# Reading a minibinder's interface with a SnoaL-like protein

The target, a SnoaL-like domain-containing protein (possibly one domain of it): MATANRADTIRAIFAAYLSGNRKLVEDALGDDFRFTSPYDDNIDKATYFERCWKNSDWIERHELERIFVEGDEAFVTYLCVAKGGKRFRNTEFFAFAGDKVKRIDVYFGASFEGGVFVPQVR

The starting design, an 81-residue minibinder: SRRRRSPANRKREALVREILESVAKDEPSEEVDRARELVEGYFDGEVEVAEAVAALRKLAAKSKLAWPLHLAIDLLEDIDQ

Here is the predicted structure of the unmutated complex.
Amino acid sequence: MATANRADTIRAIFAAYLSGNRKLVEDALGDDFRFTSPYDDNIDKATYFERCWKNSDWIERHELERIFVEGDEAFVTYLCVAKGGKRFRNTEFFAFAGDKVKRIDVYFGASFEGGVFVPQVR
Amino acid sequence: SRRRRSPANRKREALVREILESVAKDEPSEEVDRARELVEGYFDGEVEVAEAVAALRKLAAKSKLAWPLHLAIDLLEDIDQ
């Protein structure tokens, strides 16, 4: 996979996550990979697959909105459509080491409904 | 207490059951069984949503499946609106 095409790598990771292509994601993540989210604090690659991989079972789709790449870093904004109708926007930070992803940080988005803050999950 | 009968709410109920079945398969415990009982009690009108939600929050605090459990909580609260 060409280094200059990091946005395509990110798109492939998102698609593989929803399609259940675990091997593609395992091969894209470095051995020293770290993952952080509101639920997970700097977990390693094995723990990521133990905790996070199955979340795709409850997601209907992602709609990628913007991908900004600068050097070895990227930010992705996207809409998550969960099964049952819940929708929310997330931002993910990606750090690369060579052709592998060494870090993902997830930032949960929220919205306002009629001027009231609506958190992503309770 | 009024029953939740819309097609959307029937789908939400089914999803909550699917999530809890998955949790029970992957992390079986008496606490999961109790939470499932309370959720069914909520669907039957015998349990208030707050009690079912509290049980799910307790599970989520110690579960490797925290995100789906929080989705189940959101689904229950959507049904209860």
């Amino acid at each position: 996979m060409a280094t200059a095409n990091r946005a395509d790598t990110i798109r492939a990771i998102f698609a593989a996550y929803l399609s259940g292509n675990r091997k593609l994601v395992e091969d894209a993540l470095g051995d020293d990979f770290r993952f952080t989210s509101p639920y997970d604090d700097n977990i390693d690659k094995a723990t990521y697959f133990e905790r996070c991989w199955k979340n795709s079972d409850w997601i209907e789709r992602h709609e990628l909105e913007r991908i900004f790449v600068e050097g070895d870093e990227a930010f992705v904004t996207y809409l998550c459509v969960a099964k049952g109708g819940k929708r929310f926007r997330n931002t993910e930070f990606f750090a690369f080491a060579g052709d592998k992803v060494k870090r993902i940080d997830v930032y949960f988005g929220a919205s306002f409904e009629g001027g009231v803050f609506v958190p992503q999950v309770r | 207490s009024r029953r939740r009968r819309s097609p959307a709410n029937r789908k939400r109920e089914a999803l909550v059951r699917e999530i809890l079945e998955s949790v029970a398969k992957d992390e079986p415990s008496e606490e999961v069984d109790r939470a499932r009982e309370l959720v069914e009690g909520y669907f039957d009108g015998e349990v208030e949503v707050a009690e079912a939600v509290a049980a799910l929050r307790k599970l989520a605090a110690k579960s490797k499946l925290a995100w789906p459990l929080h989705l189940a909580i959101d689904l229950l609260e959507d049904i209860d609106q």

The site combines the target's aromatic Y39, W58, F88 and F108 with charged neighbors such as E50, R51, K54, K86 and R122. The binder approaches mainly with helices 1 and 4. Every structure and outcome here is a computed prediction, untested by experiment.

Each round places mutations in the best binder so far, the incumbent, and compares the two. Mutated positions always belong to the binder.

## Helix 1 and the rim of the site

With S to D at position 22 and A to P at position 66, would the binder lose grip on the target? Yes, its predicted grip loosens. D22 still rests on target W58 but brings a negative charge near target D57, which probably repels it. P66, in helix 4, loses alanine's contact with target Y39, so either mutation could contribute.

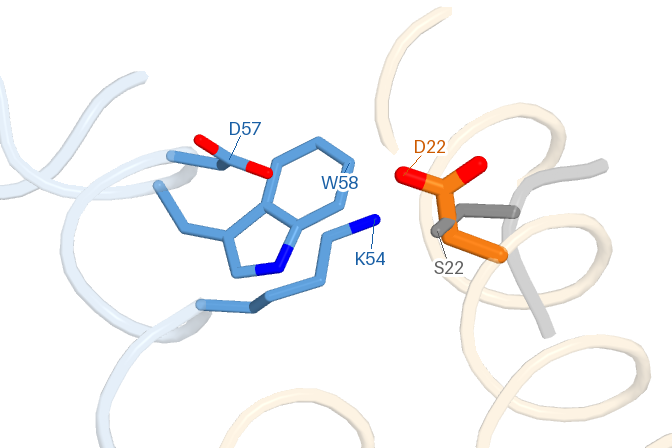
S to D at position 22 beside target K54, D57 and W58, with the old side chain gray, the new one orange and target residues blue. Here and below, any dashes link polar atoms that lie close in one sampled model; the text goes by what most predictions agree on, which may be fewer bonds.

Is E to M at position 18, with K to Y at position 64, better, worse or the same for binding? Worse, as modelled. Methionine keeps the contact with target W58. In the loop, tyrosine still meets target R51 but cannot form lysine's salt bridge to target E50, a possible cost.

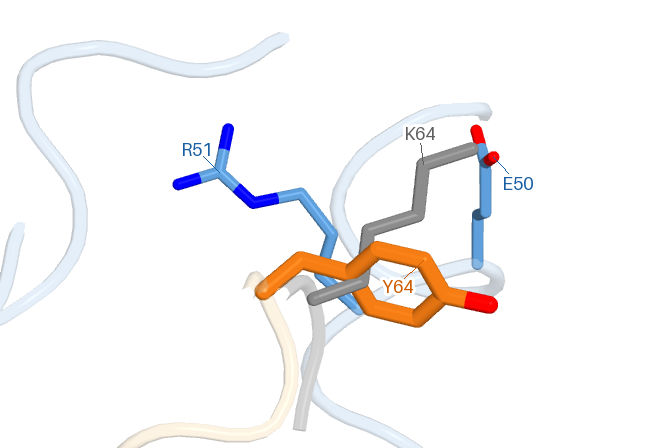
K to Y at position 64, with target E50 and R51.

Do L to D at position 15 and E to Y at position 18 make a weaker binder? Yes, far weaker by prediction. L15 lay against target K83 and E18 against target W58, but the variant cannot be placed reliably, so its contacts are unknown. Replacing a greasy leucine with a charge may disturb helix 1, as may the bulky tyrosine.

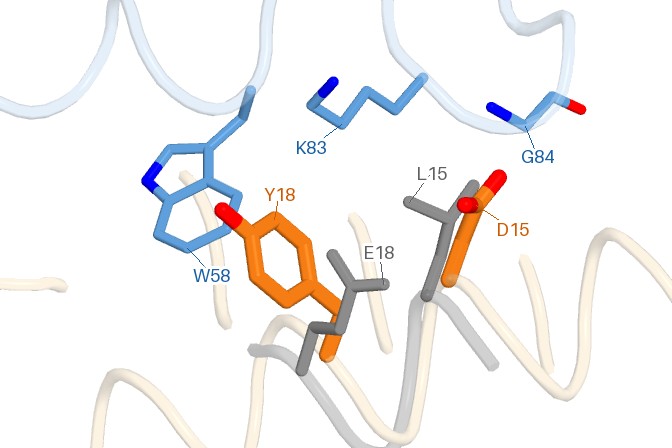
L to D at position 15 and E to Y at position 18, with target W58, K83 and G84.

Would S to T at position 6 and N to D at position 9 hurt the grip? No, predicted binding holds about steady. Neither position, near the start of the chain, keeps in touch with the target before or after. The starting design remains the incumbent.

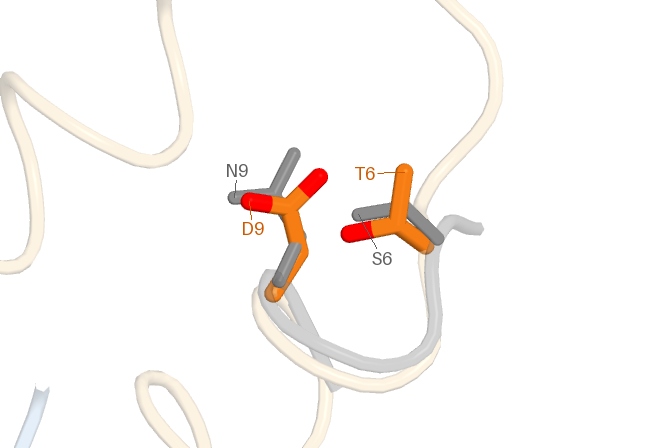
S to T at position 6 and N to D at position 9, with no target residue near enough to draw.

## Helix 4 and the aromatic patch

If K to E at position 11 and L to F at position 71 were made, would the binder lose grip? No, its computed grip tightens, and both mutations enter the incumbent. L71 touched only target A82, whereas F71 also reaches target W58, and binder W67 gains target V121. E11 merely grazes target G84. The larger ring filling space beside W58 is the likelier cause, though this round cannot separate the two.

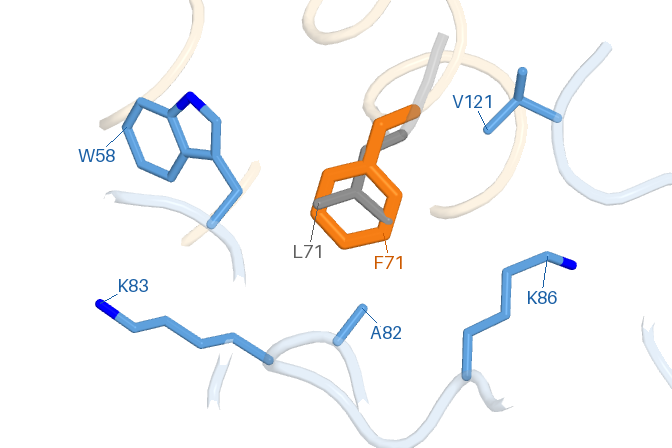
L to F at position 71 among target W58, A82, K83, K86 and V121.

How do W to R at position 67 and D to N at position 74 compare with the incumbent? Far worse, in the prediction. W67 sat among target Y39, W58, F88, F108 and V121 and hydrogen-bonded to target Q120. Arginine keeps Y39 and F108 and adds target N55, but a flexible, charged chain probably suits this hydrophobic pocket poorly. Neutral N74 also trades a salt bridge with target K86 for a hydrogen bond to the backbone of Q120.

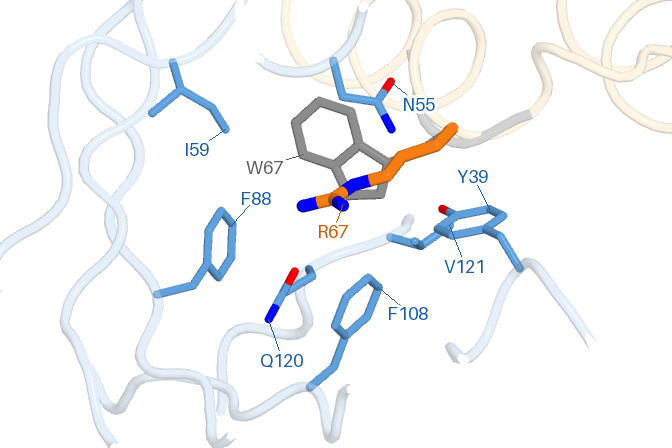
W to R at position 67, with target Y39, N55, F88, F108, Q120 and V121.

Do A to E at position 50 and F to L at position 71 weaken the binder? Yes, modelled binding is weaker. Position 50, in helix 3, stays clear of the target. Leucine only brushes target W58 and A82, where the ring sat firmly, suggesting that it underfills the space.

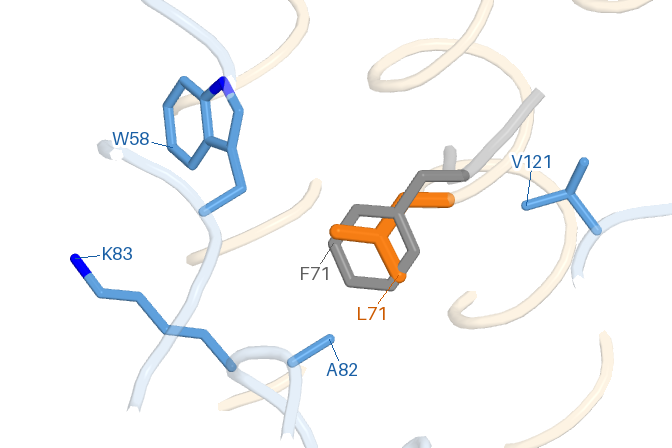
F to L at position 71, with target W58, A82, K83 and V121.

Would A to D at position 50 and P to A at position 68 hurt the grip? Yes, predicted binding falls sharply. P68 nestled against target N55 and W58, while A50 had no lasting target contact. The variant finds no dependable bound arrangement, so contacts cannot show which mutation matters.

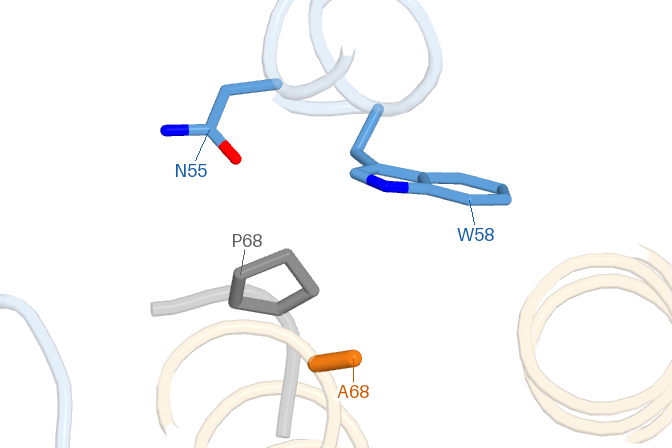
P to A at position 68, laid onto the earlier design's pose, with target N55 and W58.

With R to P at position 4 and F to L at position 71, does the binder lose grip? Yes, the computed grip slackens. Position 4 lies off the interface. L71 meets target A82 and K86 but misses W58, and binder W67 loses target F88, Q120 and V121. The ring at 71 may therefore help seat the tryptophan too.

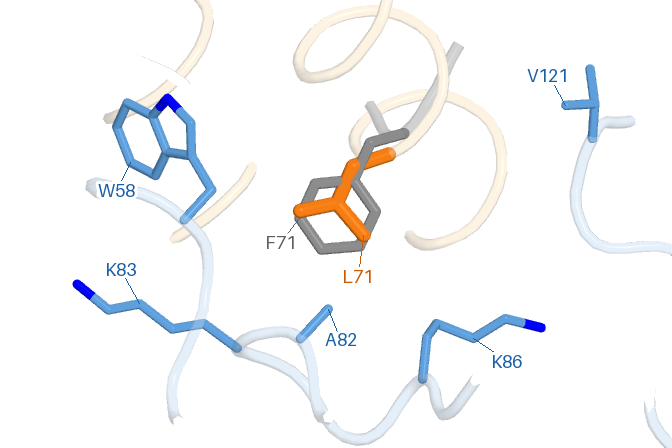
F to L at position 71, with target W58, A82, K86 and V121.

## The turn into helix 4

Is K to I at position 64, with A to P at position 66, better, worse or the same? Better, by prediction, and the incumbent takes both. I64 gives up the salt bridge and only skims target E50 and R51, so that bridge is evidently dispensable here. P66 keeps target Y39 and adds R51. Proline often suits a helix's first turn and may stiffen this one, but it also appeared in the weaker variant of round 1, so its value may depend on its company.

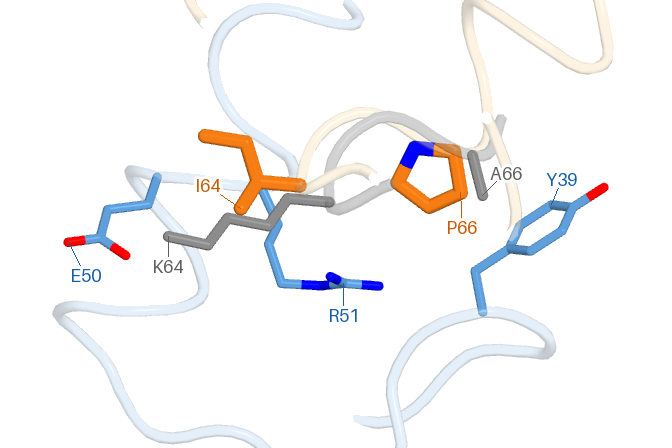
K to I at position 64 and A to P at position 66, with target Y39, E50 and R51.

On this incumbent, do A to D at position 50 and P to A at position 68 make a weaker binder? Yes, a much weaker one is predicted. A68 hardly reaches target N55 and W58, and binder P66 loses target Y39 and R51. D50 makes no stable target contact, but aspartate is a poor helix former and could unsettle the binder's own fold.

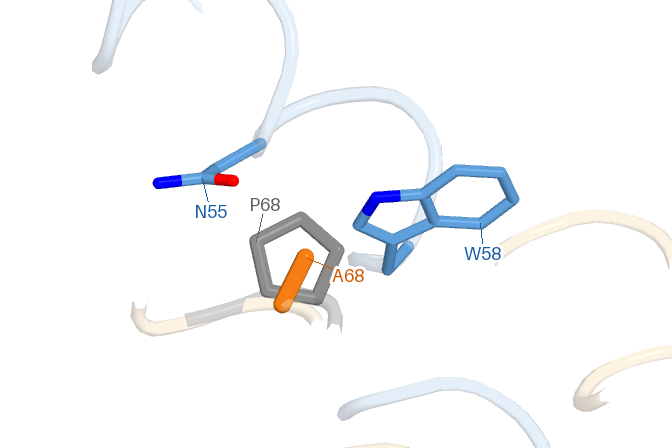
P to A at position 68, with target N55 and W58.

Would W to I at position 67 and P to T at position 68 hurt the grip? Yes, modelled binding weakens greatly. Isoleucine touches only target Y39 and N55, abandoning I59, F88, F108, V121 and the bond to Q120. T68 gains hydrogen bonds to target N55 and W58, which apparently cannot compensate. Being hydrophobic seems insufficient at 67 without tryptophan's reach.

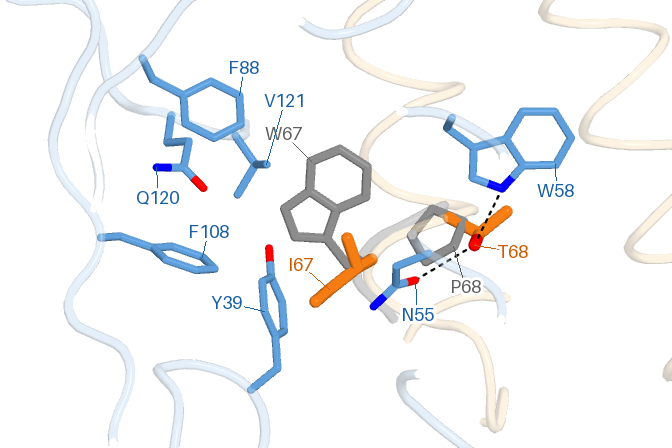
W to I at position 67 and P to T at position 68, with target Y39, N55, W58, F88 and F108.

## The flanks of the pocket

If L to F at position 15 and I to V at position 64 were made, would the binder lose grip? Yes, its predicted grip loosens considerably. F15 adds target G84 to K83, while binder S22 comes off target W58. V64 skims target E50 and R51 as isoleucine did. The ring might displace helix 1, but the contacts hardly explain so large a drop.

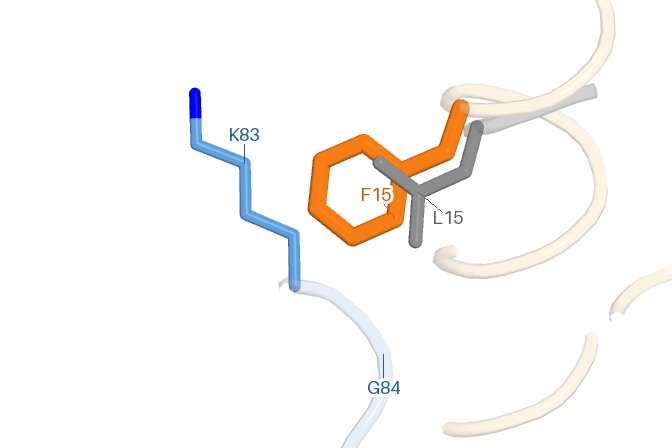
L to F at position 15, with target K83 and G84.

Is S to D at position 22, with V to I at position 47, better, worse or the same? Much worse, as computed. Loop position 47 is away from the target. D22 again sits near target D57, and binder P66 and W67 both shed contacts. Two losses with different partners make charge repulsion a reasonable inference.

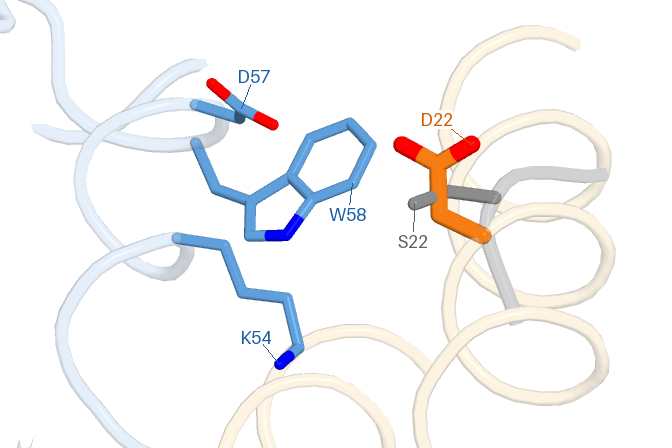
S to D at position 22, with target K54, D57 and W58.

Do E to R at position 11 and H to Y at position 70 weaken the binder? Yes, weaker binding is predicted. Tyrosine keeps target Y39 and V121 but loses histidine's contact with R122, and binder W67 slips from target F88, Q120 and V121. R11 also brings a positive charge to the edge of target K83, so either mutation may be responsible.

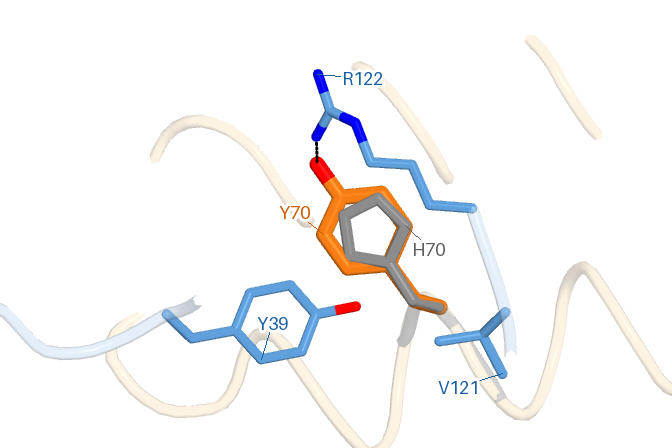
H to Y at position 70, with target Y39, V121 and R122.

## Helix 3 and the surroundings of target W58

Would E to D at position 18 and A to P at position 61 hurt the grip? No, it should stay about level in the model, and the incumbent stands. The shorter aspartate only brushes target W58. P61 makes no steady contact, but the backbone of nearby binder S63 gains a hydrogen bond to target R51, perhaps offsetting that loss.

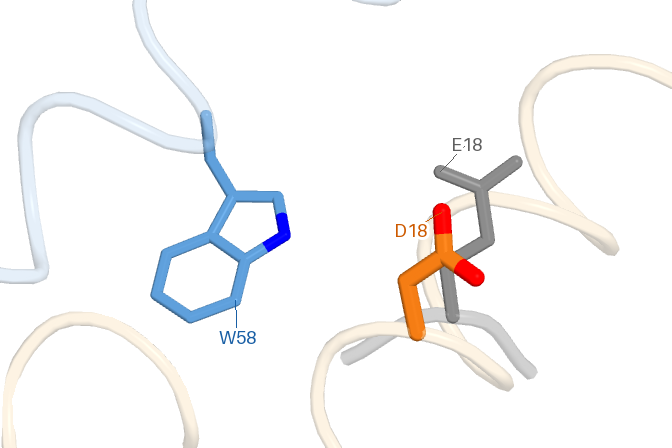
E to D at position 18, with target W58.

With A to P at position 61 and P to A at position 68, would the binder lose grip? No, its predicted grip is about the same, and neither mutation is kept. A68 holds target W58 but not N55, and binder S63 again bonds to target R51. Alanine can thus be tolerated at 68. The earlier steep losses may owe more to D50, unless P61 compensates here.

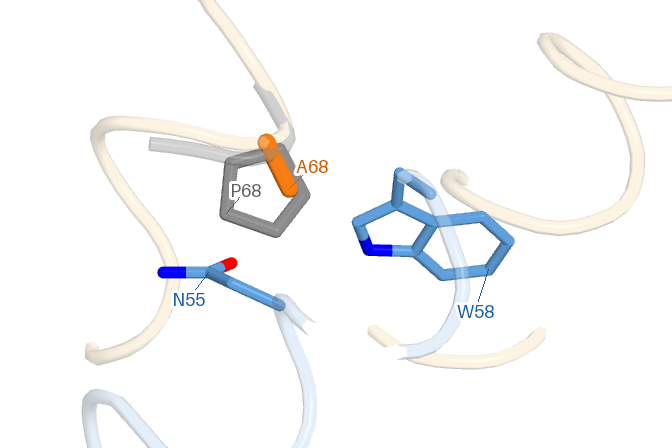
P to A at position 68, with target N55 and W58.

How do E to F at position 11 and R to D at position 57 compare with the incumbent? Far worse, by prediction. E11 only grazed target G84, while binder R57 hydrogen-bonded to the backbone of target R122. Aspartate is short and cannot donate that bond, a plausible cause, but the variant's placement is too uncertain to tell.

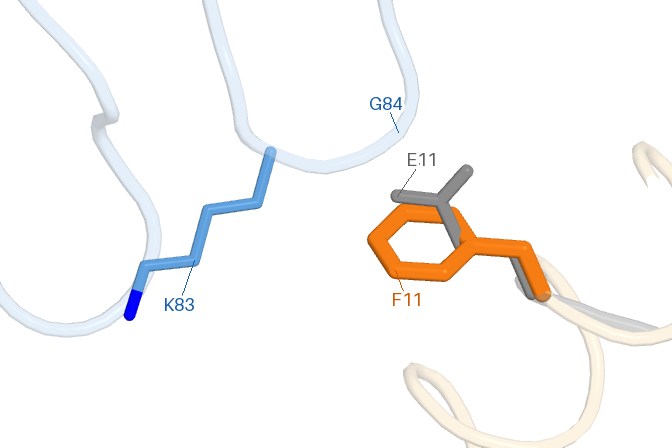
E to F at position 11, laid onto the earlier design's pose, with target K83 and G84.

Do S to G at position 1 and F to L at position 71 make a weaker binder? Yes, weaker in the model. Position 1 is off the interface. F71 covered target W58, A82 and V121, whereas leucine loses V121 and only grazes the others. This reversal has now lost alongside three different non-contacting mutations, which points strongly to the ring.

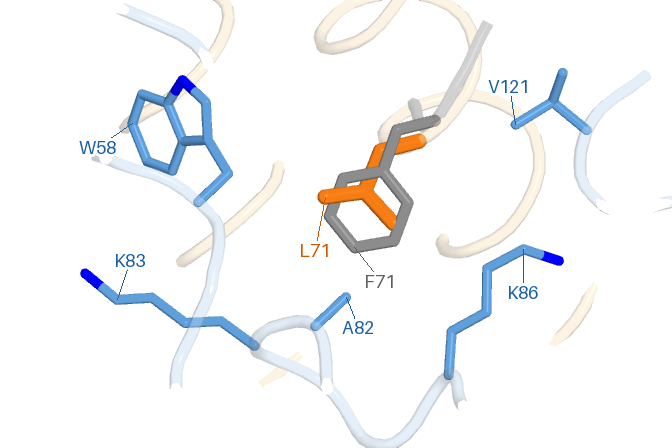
F to L at position 71, with target W58, A82, K83 and V121.

## What this target wants

The overall best is the incumbent from round 10: SRRRRSPANREREALVREILESVAKDEPSEEVDRARELVEGYFDGEVEVAEAVAALRKLAAKSILPWPLHFAIDLLEDIDQ

It carries K to E at position 11, K to I at position 64, A to P at position 66 and L to F at position 71. Its interface is confidently modelled, and it is predicted to bind far better than the start.

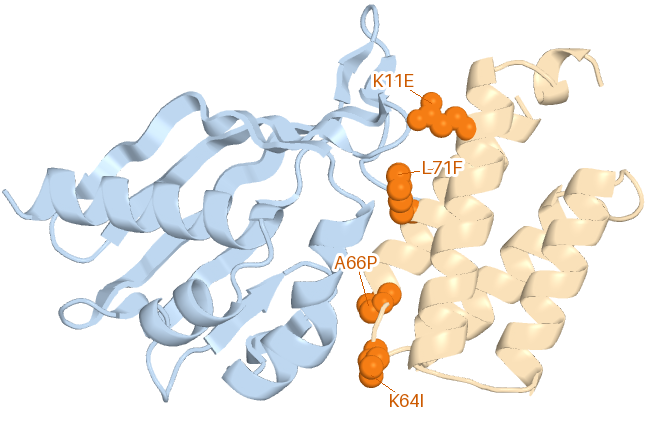
The final complex, with the target pale blue, the binder pale orange and side chains that differ from the start as orange spheres.

The predictions favor two large aromatics on helix 4: tryptophan at 67, reaching target Y39, I59, F88, F108 and V121, and phenylalanine at 71, spanning target W58, A82 and V121. Ahead of them, they favor isoleucine at 64 paired with proline at 66, and a compact proline, or in one setting alanine, at 68.

Around this core, the favored design keeps binder L15 against target K83, a small neutral S22 against target W58, and R57 and H70 against target R122. Its acidic D26, D74, E77 and D78 pair with the target's basic K54, K86 and R122, though of these only D74 was varied.

The predictions argue against shrinking the rings at 67 or 71, charging position 67, or placing aspartate at 22 near target D57. Less certainly, because each came with a second mutation, they also disfavor aspartate at 50 or 57 and either aspartate or phenylalanine at 15.